User: The target is a DUF1573 domain-containing protein from Flammeovirgaceae, and the binder is an 81-residue minibinder.

Target sequence: MKIITKYILLFSLFLLTSLSHAQENEEDWQELSIQDGVEFVWMKTSSKISGNLNVVIKVKNTNPYKVFVAFEPTFICSEDKEENQPKEEIYLEADTEPSLHSFRVCTLENEPSVELKNLIIRKEN

Starting design: NILKKMIKKVIKKIKRTIQKIQILKEVLELTKNKLKKENLSEEEKERNEKFIEEIKNNIKILYIKLPKLIILLMILIELAQ

Predicted complex (target, then binder):
Amino acid sequence: MKIITKYILLFSLFLLTSLSHAQENEEDWQELSIQDGVEFVWMKTSSKISGNLNVVIKVKNTNPYKVFVAFEPTFICSEDKEENQPKEEIYLEADTEPSLHSFRVCTLENEPSVELKNLIIRKEN
Amino acid sequence: NILKKMIKKVIKKIKRTIQKIQILKEVLELTKNKLKKENLSEEEKERNEKFIEEIKNNIKILYIKLPKLIILLMILIELAQ
């Protein structure tokens, strides 16, 4: 068994593990940020209508008080392509259900990352 | 001129709100289908059922917002005449 056969086996194992991870992660929420008692997670799915990705950002207020939340989502579709979205602003009561913020961005072949620019969390009376 | 800028902004908000509803409806159907097809653990089932409820409630909020935006647009158009 020569060195070339060893590398082929290792490469095949790597490919198998990568494929398994991709399948298991289709529906998983990914953590984005936890700041000042406000939790941000996101997920993506394919859009049957458009050939874009559907993205949902979930914003949950875990504080016992009302907050104002503002953020500017930016989706990094590839190294050379960013898609900036309009500012999202929301008032979240204490212990309320999460706010869902949805976007149609990038293309189906992209593996985007997300940044929340200009994040503001403010306690409200 | 100011009224025309406001009208343009409200139209963009209406279009965005409609798109948000459409996306959430797609995600809702995918989540419902997941519960039908897979033998899920109890924890996964509870997470998906909770998410379905969250989606439905957020769609309801958007459906309440949409007619308010349409009324605002109608008022702005009347004022611009």
């Amino acid at each position: 068994m020569k060195i070339i056969t060893k590398y082929i086996l290792l490469f095949s194992l790597f490919l198998l593990t990568s494929l398994s991870h991709a399948q298991e992660n289709e529906e998983d929420w990914q953590e984005l940020s936890i700041q000042d008692g406000v939790e941000f997670v996101w997920m993506k799915t394919s859009s049957k209508i458009s050939g874009n990705l559907n993205v949902v950002i979930k914003v949950k207020n875990t504080n016992p008080y009302k907050v104002f939340v503002a953020f500017e989502p930016t989706f990094i579709c590839s190294e050379d392509k960013e898609e900036n979205q309009p500012k999202e602003e929301i008032y979240l009561e204490a212990d309320t259900e999460p706010s869902l913020h949805s976007f149609r961005v990038c293309t189906l072949e992209n593996e985007p990352s997300v940044e929340l620019k200009n994040l503001i969390i403010r306690k409200e009376n | 001129n100011i009224l025309k800028k406001m009208i343009k902004k409200v139209i963009k908000k209406i279009k965005r709100t409609i798109q948000k509803i459409q996306i959430l409806k797609e995600v809702l159907e995918l989540t419902k289908n997941k519960l039908k097809k897979e033998n899920l653990s109890e924890e996964e089932k509870e997470r998906n059922e909770k998410f379905i409820e969250e989606i439905k409630n957020n769609i309801k909020i958007l459906y309440i917002k949409l007619p308010k935006l349409i009324i605002l647009l109608m008022i702005l158009i009347e004022l611009a005449q």

How does this design sit on the target?

Reply: All structures and binding effects here are computed predictions, not experimental findings. Two binder helices lie across the target's strands. On helix 1, Ile23, Leu24 and Leu30 supply nonpolar contact, while Glu26 hydrogen-bonds to target Ser47 and Asn54 and forms a salt bridge with target Arg104. On helix 2, Phe51, Ile55 and Asn58 gather around target Leu100.

User: The first round changes binder Leu24, which lies against target Leu100 and Ser102, along with Glu26 and Phe51, which meets target Trp29, Lys58 and Leu100. Does p.Leu24Gly + p.Glu26Gln + p.Phe51Ser leave the target bound more firmly?

Reply: No, far less firmly, by prediction, and the binder cannot be placed reliably. Losing two large nonpolar side chains and a charge probably strips too much from the interface.

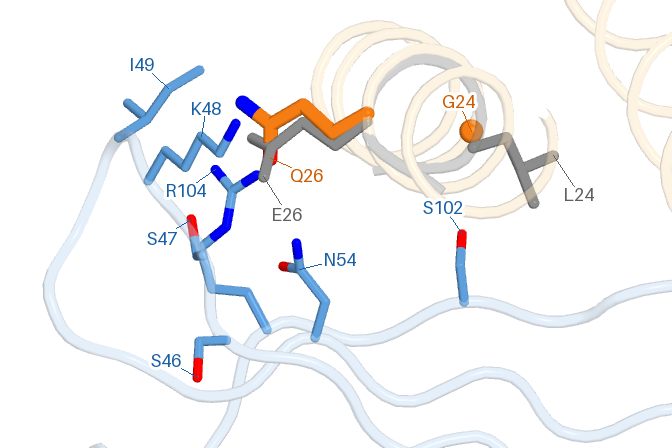
Binder p.Glu26Gln and p.Leu24Gly are overlaid on the earlier pose near target Ser47, Asn54, Ser102 and Arg104, with old side chains gray, new ones orange and target residues blue. Here and below, any dashes link polar atoms that lie close in one sampled model; the text counts only contacts that most of the models share.

User: Binder Gln19 grazes target Arg104, and binder Lys34 forms a salt bridge with target Glu27. What is the net effect of p.Gln19Glu + p.Lys34Arg?

Reply: A large net loss in predicted binding. Glu19 rests against target Arg104, but Arg34 only brushes target Asp28. The lost salt bridge may contribute, though the contacts hardly explain so large a drop.

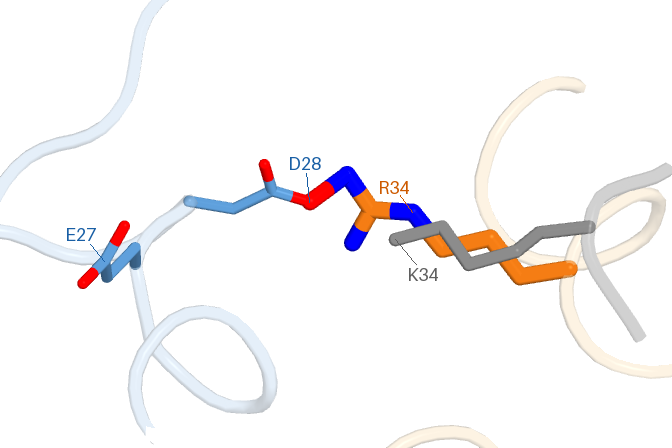
Binder p.Lys34Arg is shown with target Glu27 and Asp28.

User: Binder Glu26 pairs with target Arg104, and binder Asn58 hydrogen-bonds to the backbone of target Pro98 and Leu100. In what direction, if any, would p.Glu26Lys + p.Asn58Arg move binding?

Reply: Sharply downward in the prediction, with no dependable bound arrangement. Lysine likely repels target Arg104, and arginine may be too long to reproduce asparagine's backbone bonds.

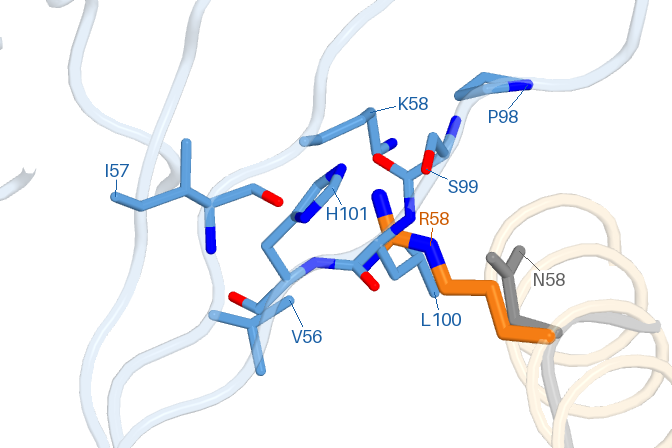
Binder p.Asn58Arg is overlaid on the earlier pose near target Pro98, Ser99 and Leu100.

User: Binder Arg16 skims target Glu88, binder Asn57 hydrogen-bonds to target Glu97, and Asn58 holds the target backbone. Is the binder improved by p.Arg16Ile + p.Asn57Tyr + p.Asn58Asp?

Reply: It appears not; modelled binding worsens greatly, and the placement becomes uncertain. Aspartate lacks asparagine's hydrogen-bond donor, which could matter beside a backbone, but the other substitutions may share the blame.

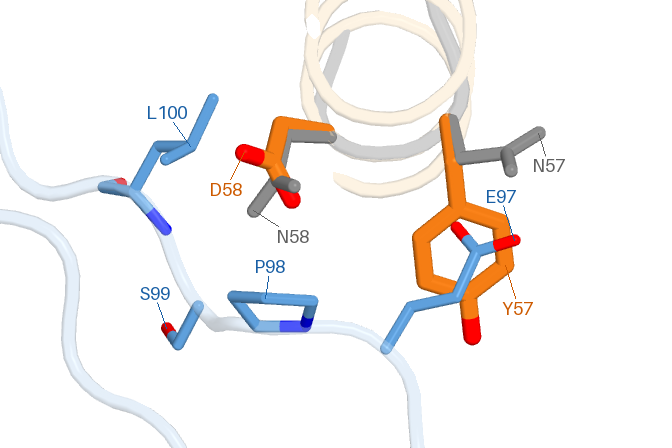
Binder p.Asn58Asp and p.Asn57Tyr are overlaid on the earlier pose beside target Glu97 through Leu100.

User: Binder Lys50 sits near the like-charged target Lys60, while binder Lys34 pairs with target Glu27. How does p.Lys34Arg + p.Lys50Asn look for binding?

Reply: Poor; predicted binding deteriorates. Arg34 forms a salt bridge with target Asp28 instead, and Asn50 makes no lasting contact. Any relief from repulsion apparently fails to pay for the combined change.

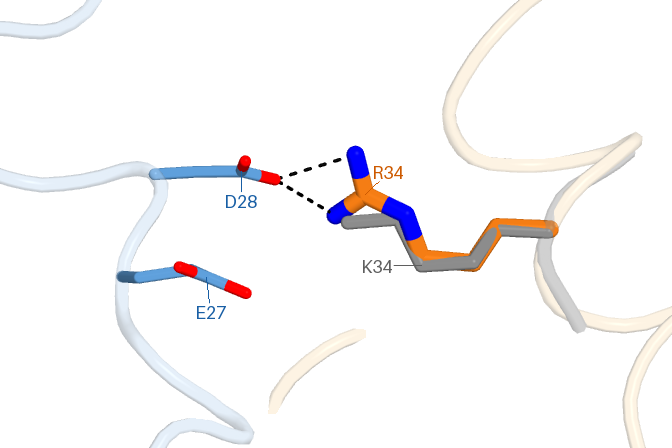
Binder p.Lys34Arg appears beside target Glu27 and Asp28.

User: Binder Glu26 has its three polar partners, and binder Leu30 leans on target Thr45. Identify the impact of p.Glu26Ile + p.Leu30Gln.

Reply: Computed binding strength decreases greatly, leaving no trustworthy pose. The pair probably mismatches both sites, putting a nonpolar group among polar partners and a polar one where leucine fits.

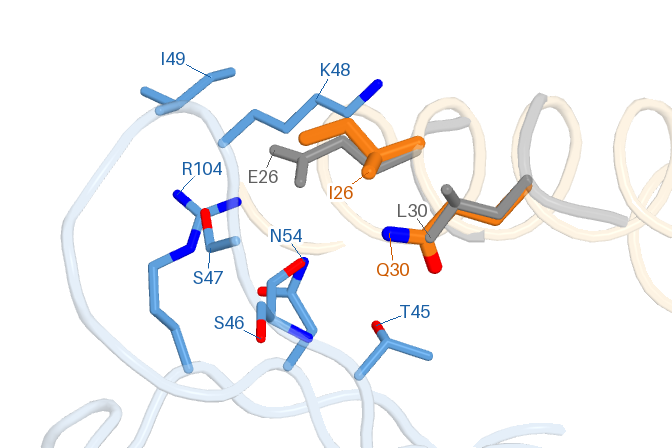
Binder p.Glu26Ile and p.Leu30Gln are overlaid on the earlier pose near target Thr45, Ser47, Asn54 and Arg104.

User: Binder Leu30 touches target Thr45, while binder Lys50 and Glu53 face like charges, target Lys60 and Glu97. Does p.Leu30Ala + p.Lys50Tyr + p.Glu53Lys hold the target more firmly than the running best does?

Reply: No, less firmly, as modelled. The binder shifts, and none of the new residues keeps a stable contact. Losing leucine's bulk may outweigh the removal of the charge conflicts.

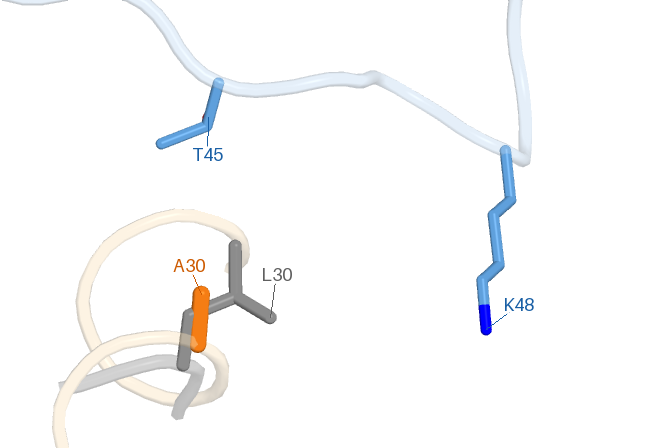
Binder p.Leu30Ala is shown with target Thr45 and Lys48.

User: Binder Glu54 pairs with target Lys58 and touches target Pro98. Binder Leu24 covers target Leu100 and Ser102, and Glu26 holds its polar network. What is the net effect of p.Leu24Tyr + p.Glu26Phe + p.Glu54Gly?

Reply: A large predicted net loss, with no credible docking. The aromatic rings may crowd the interface, phenylalanine cannot replace glutamate's bonds, and glycine tends to destabilize helices.

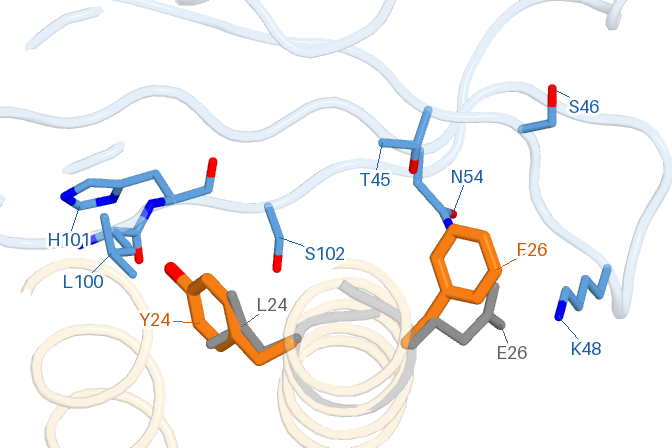
Binder p.Glu26Phe and p.Leu24Tyr are overlaid on the earlier pose near target Thr45, Asn54, Leu100 and Ser102.

User: Binder Gln22 just reaches target Arg104, and binder Glu26 and Glu54 pair with target Arg104 and Lys58. Which way, if any, would p.Gln22Tyr + p.Glu26Ala + p.Glu54Ala move binding?

Reply: Far downward, by prediction, and the binder's position is unresolved. Alanine is probably too short to replace either glutamate's contacts, while tyrosine's share is unclear.

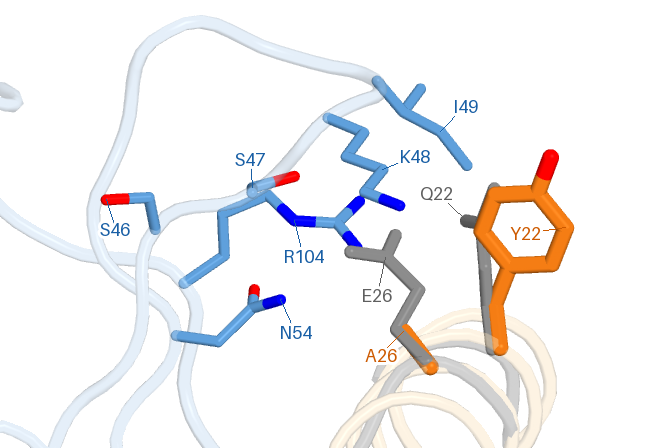
Binder p.Glu26Ala and p.Gln22Tyr are overlaid on the earlier pose near target Ser47, Asn54 and Arg104.

User: This round keeps binder Glu54 and changes only those two neighbors of target Arg104. Is the binder improved by p.Gln22Tyr + p.Glu26Thr?

Reply: It appears not; expected binding is again far worse, without a reliable pose. Threonine is polar but short and uncharged. Every variant lacking binder Glu26 fares badly, suggesting that reach and charge matter, although none changes it alone.

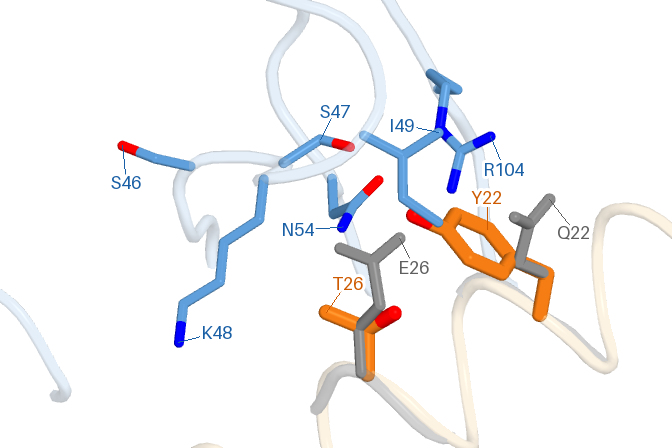
Binder p.Glu26Thr and p.Gln22Tyr are overlaid on the earlier pose near target Ser47, Asn54 and Arg104.

User: Binder Lys34 and Glu54 form salt bridges with target Glu27 and Lys58. How does p.Lys34Asp + p.Glu54Gln look?

Reply: Very poor; predicted binding deteriorates steeply, and no clear placement emerges. Aspartate is likely repelled by target Glu27 and Asp28, and glutamine may give up a charge pair for little in return.

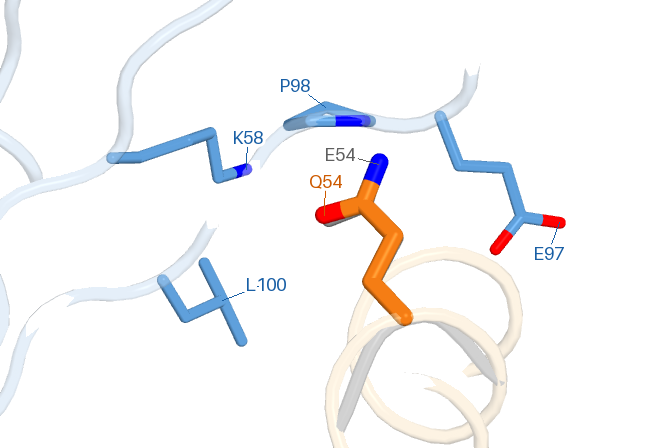
Binder p.Glu54Gln is overlaid on the earlier pose near target Lys58, Glu97, Pro98 and Leu100.

User: Binder Gln19 brushes target Arg104, and binder Glu54 meets target Lys58 and Pro98. Identify the impact of p.Gln19Arg + p.Glu54Pro.

Reply: Modelled binding strength decreases greatly, with no convincing complex. Proline probably disrupts helix 2, and arginine may repel target Arg104. The starting design remains the running best.

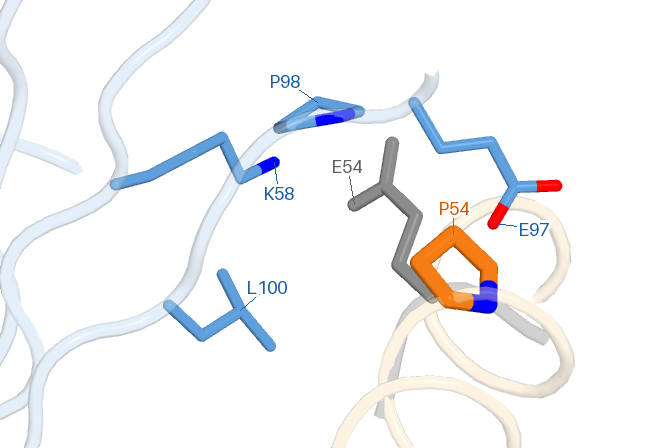
Binder p.Glu54Pro is overlaid on the earlier pose near target Lys58, Glu97, Pro98 and Leu100.

User: Binder Ile23 nestles against target Asn54, Ser102, Phe103 and Arg104. Binder Glu53 sits near target Glu97, and binder Ile77 has no regular target partner. Does p.Ile23Val + p.Glu53Lys + p.Ile77Glu leave the target bound more firmly?

Reply: Yes, more firmly in the prediction, so all three enter the running best. Val23 keeps those contacts except target Phe103, Lys53 grazes target Glu97, and Glu77 stays uninvolved. The pose shifts, bringing binder Gln19 against target Arg104 and binder Glu26 against target Ser47. A smaller side chain and less repulsion may let the helices settle better, but no substitution earns sole credit.

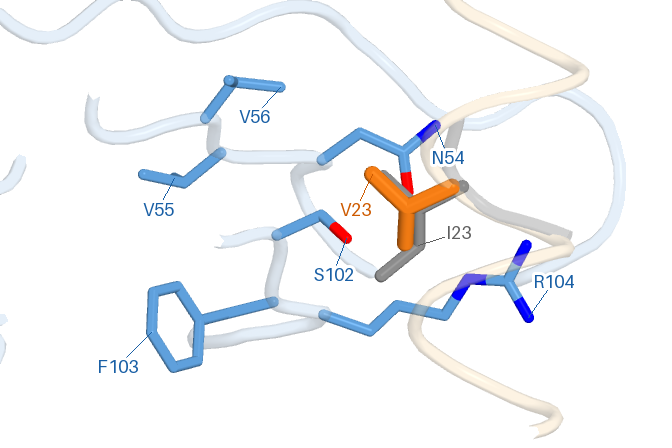
Binder p.Ile23Val is shown near target Asn54, Ser102, Phe103 and Arg104, with the old binder overlaid on the new pose.

User: In this running best, Lys20 bonds with target Glu88 and Ser102, Phe51 lies against target Trp29 and Leu100, and Ile70 has no lasting target contact. What is the net effect of p.Lys20His + p.Phe51Asp + p.Ile70Thr?

Reply: A net loss in computed binding. His20 hydrogen-bonds to target Ser102, Asp51 bonds with target Trp29 and Lys58, and Thr70 remains uninvolved. Other contacts rearrange too. The new polar bonds apparently cannot replace the aromatic packing and the salt bridge to target Glu88.

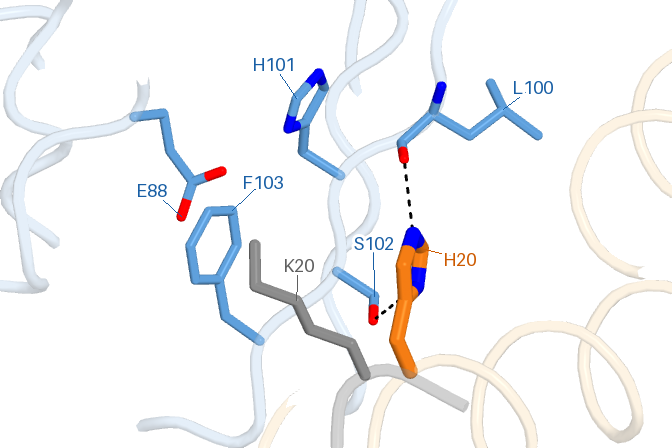
Binder p.Lys20His is shown with target Glu88, Leu100 and Ser102.

User: Binder Gln22 now hydrogen-bonds to target Arg104, while binder Ile18 has no consistent target partner. In what direction, if any, would p.Ile18Trp + p.Gln22Trp move binding?

Reply: Downward, as predicted. Trp18 finds no stable contact, and Trp22 only skims target Arg104. The added bulk seems to cost a hydrogen bond without supplying useful packing.

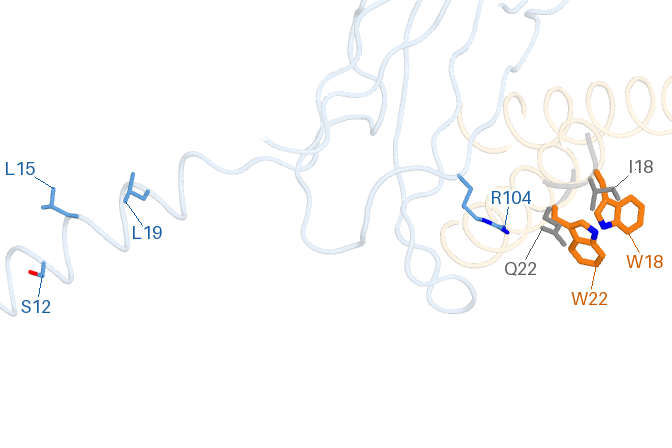
Binder p.Gln22Trp and p.Ile18Trp are shown with target Ser12, Leu15, Leu19 and Arg104.

User: Binder Gln19 rests on target Arg104, whereas binder Glu29 and Ile70 make no persistent target contact. Is the binder improved by p.Gln19Tyr + p.Glu29Tyr + p.Ile70Glu?

Reply: It appears not; predicted binding worsens greatly, and the pose is in doubt. Tyr19 might crowd target Arg104, or Glu70 might disturb the binder's fold, but the contacts cannot settle this.

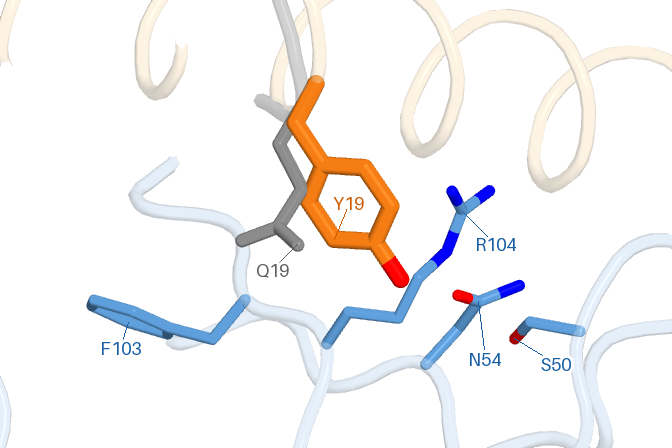
Binder p.Gln19Tyr is overlaid on the earlier pose near target Ser50, Asn54, Phe103 and Arg104.

User: Binder Glu29 still lacks a target partner, and binder Glu54 pairs with target Lys58 and touches target Pro98. How does p.Glu29Gln + p.Glu54Leu look?

Reply: Promising: modelled binding improves, and both join the running best. Gln29 stays uninvolved, while Leu54 lies against target Glu97, Pro98 and Leu100. Binder Phe51 gains target Met43, binder Lys50 no longer sits close to target Lys60, and binder Glu26 loses some contact around target Ser47 and Lys48. Broader nonpolar packing plausibly outweighs the lost salt bridge.

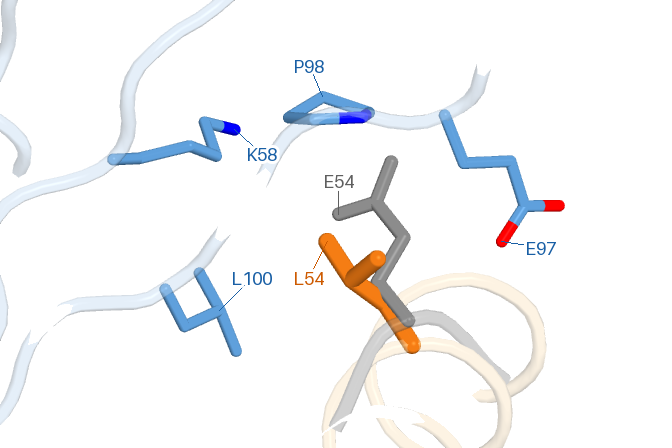
Binder p.Glu54Leu is shown with target Lys58, Glu97, Pro98 and Leu100.

User: Binder Arg16 now leans on target Pro86, and Leu54 covers the patch around target Pro98. Identify the impact of p.Arg16Ile + p.Leu54Glu.

Reply: Predicted binding strength decreases, so neither is kept. Ile16 still touches target Pro86, and Glu54 regains its salt bridge to target Lys58, but the pose shifts and binder Phe51 loses target Met43. This supports leucine at position 54, though the change at 16 may contribute.

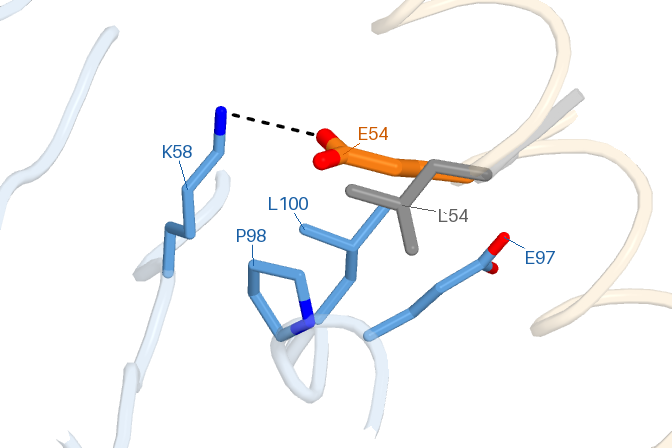
Binder p.Leu54Glu is shown with target Lys58, Glu97, Pro98 and Leu100.

User: Which design is best overall?

Reply: The one carrying p.Ile23Val + p.Glu29Gln + p.Glu53Lys + p.Glu54Leu + p.Ile77Glu. It is predicted to bind better than the start, with a confidently modelled interface.

Final design: NILKKMIKKVIKKIKRTIQKIQVLKEVLQLTKNKLKKENLSEEEKERNEKFIKLIKNNIKILYIKLPKLIILLMILEELAQ

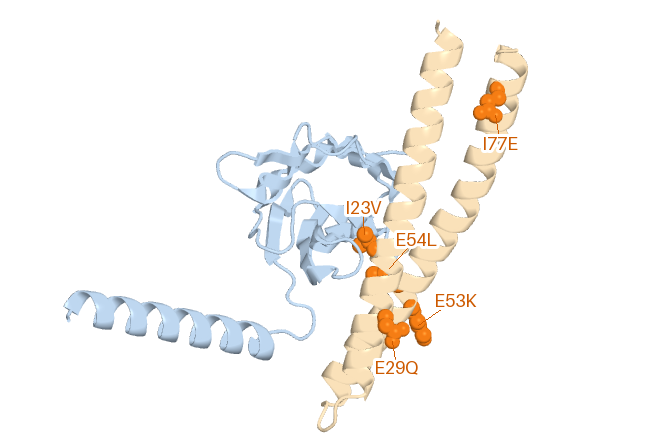
The final complex shows the target in pale blue and the binder in pale orange, with side chains that differ from the start as orange spheres.

User: What does this target want from a binder?

Reply: The predictions favor a nonpolar center with well-matched polar groups around it. On helix 1, that means glutamate at 26 for target Ser47, Asn54 and Arg104, glutamines at 19 and 22 beside that arginine, and lysine at 20 for target Glu88. Aliphatic Val23, Leu24, Val27 and Leu30 cover the target's strands. On helix 2, they favor aromatic Phe51 against target Trp29, Met43 and Leu100, leucine at 54 over target Pro98, and asparagine at 58 for the target backbone.

Since the substitutions come in groups, these preferences are inferences. The predictions argue against replacing binder Glu26 or Asn58, adding aromatic bulk at 19, 22 or 24, making 30 or 51 small or polar, and putting glycine or proline in the helices. They also favor keeping binder Lys34, although its salt bridge is not among the final design's main contacts.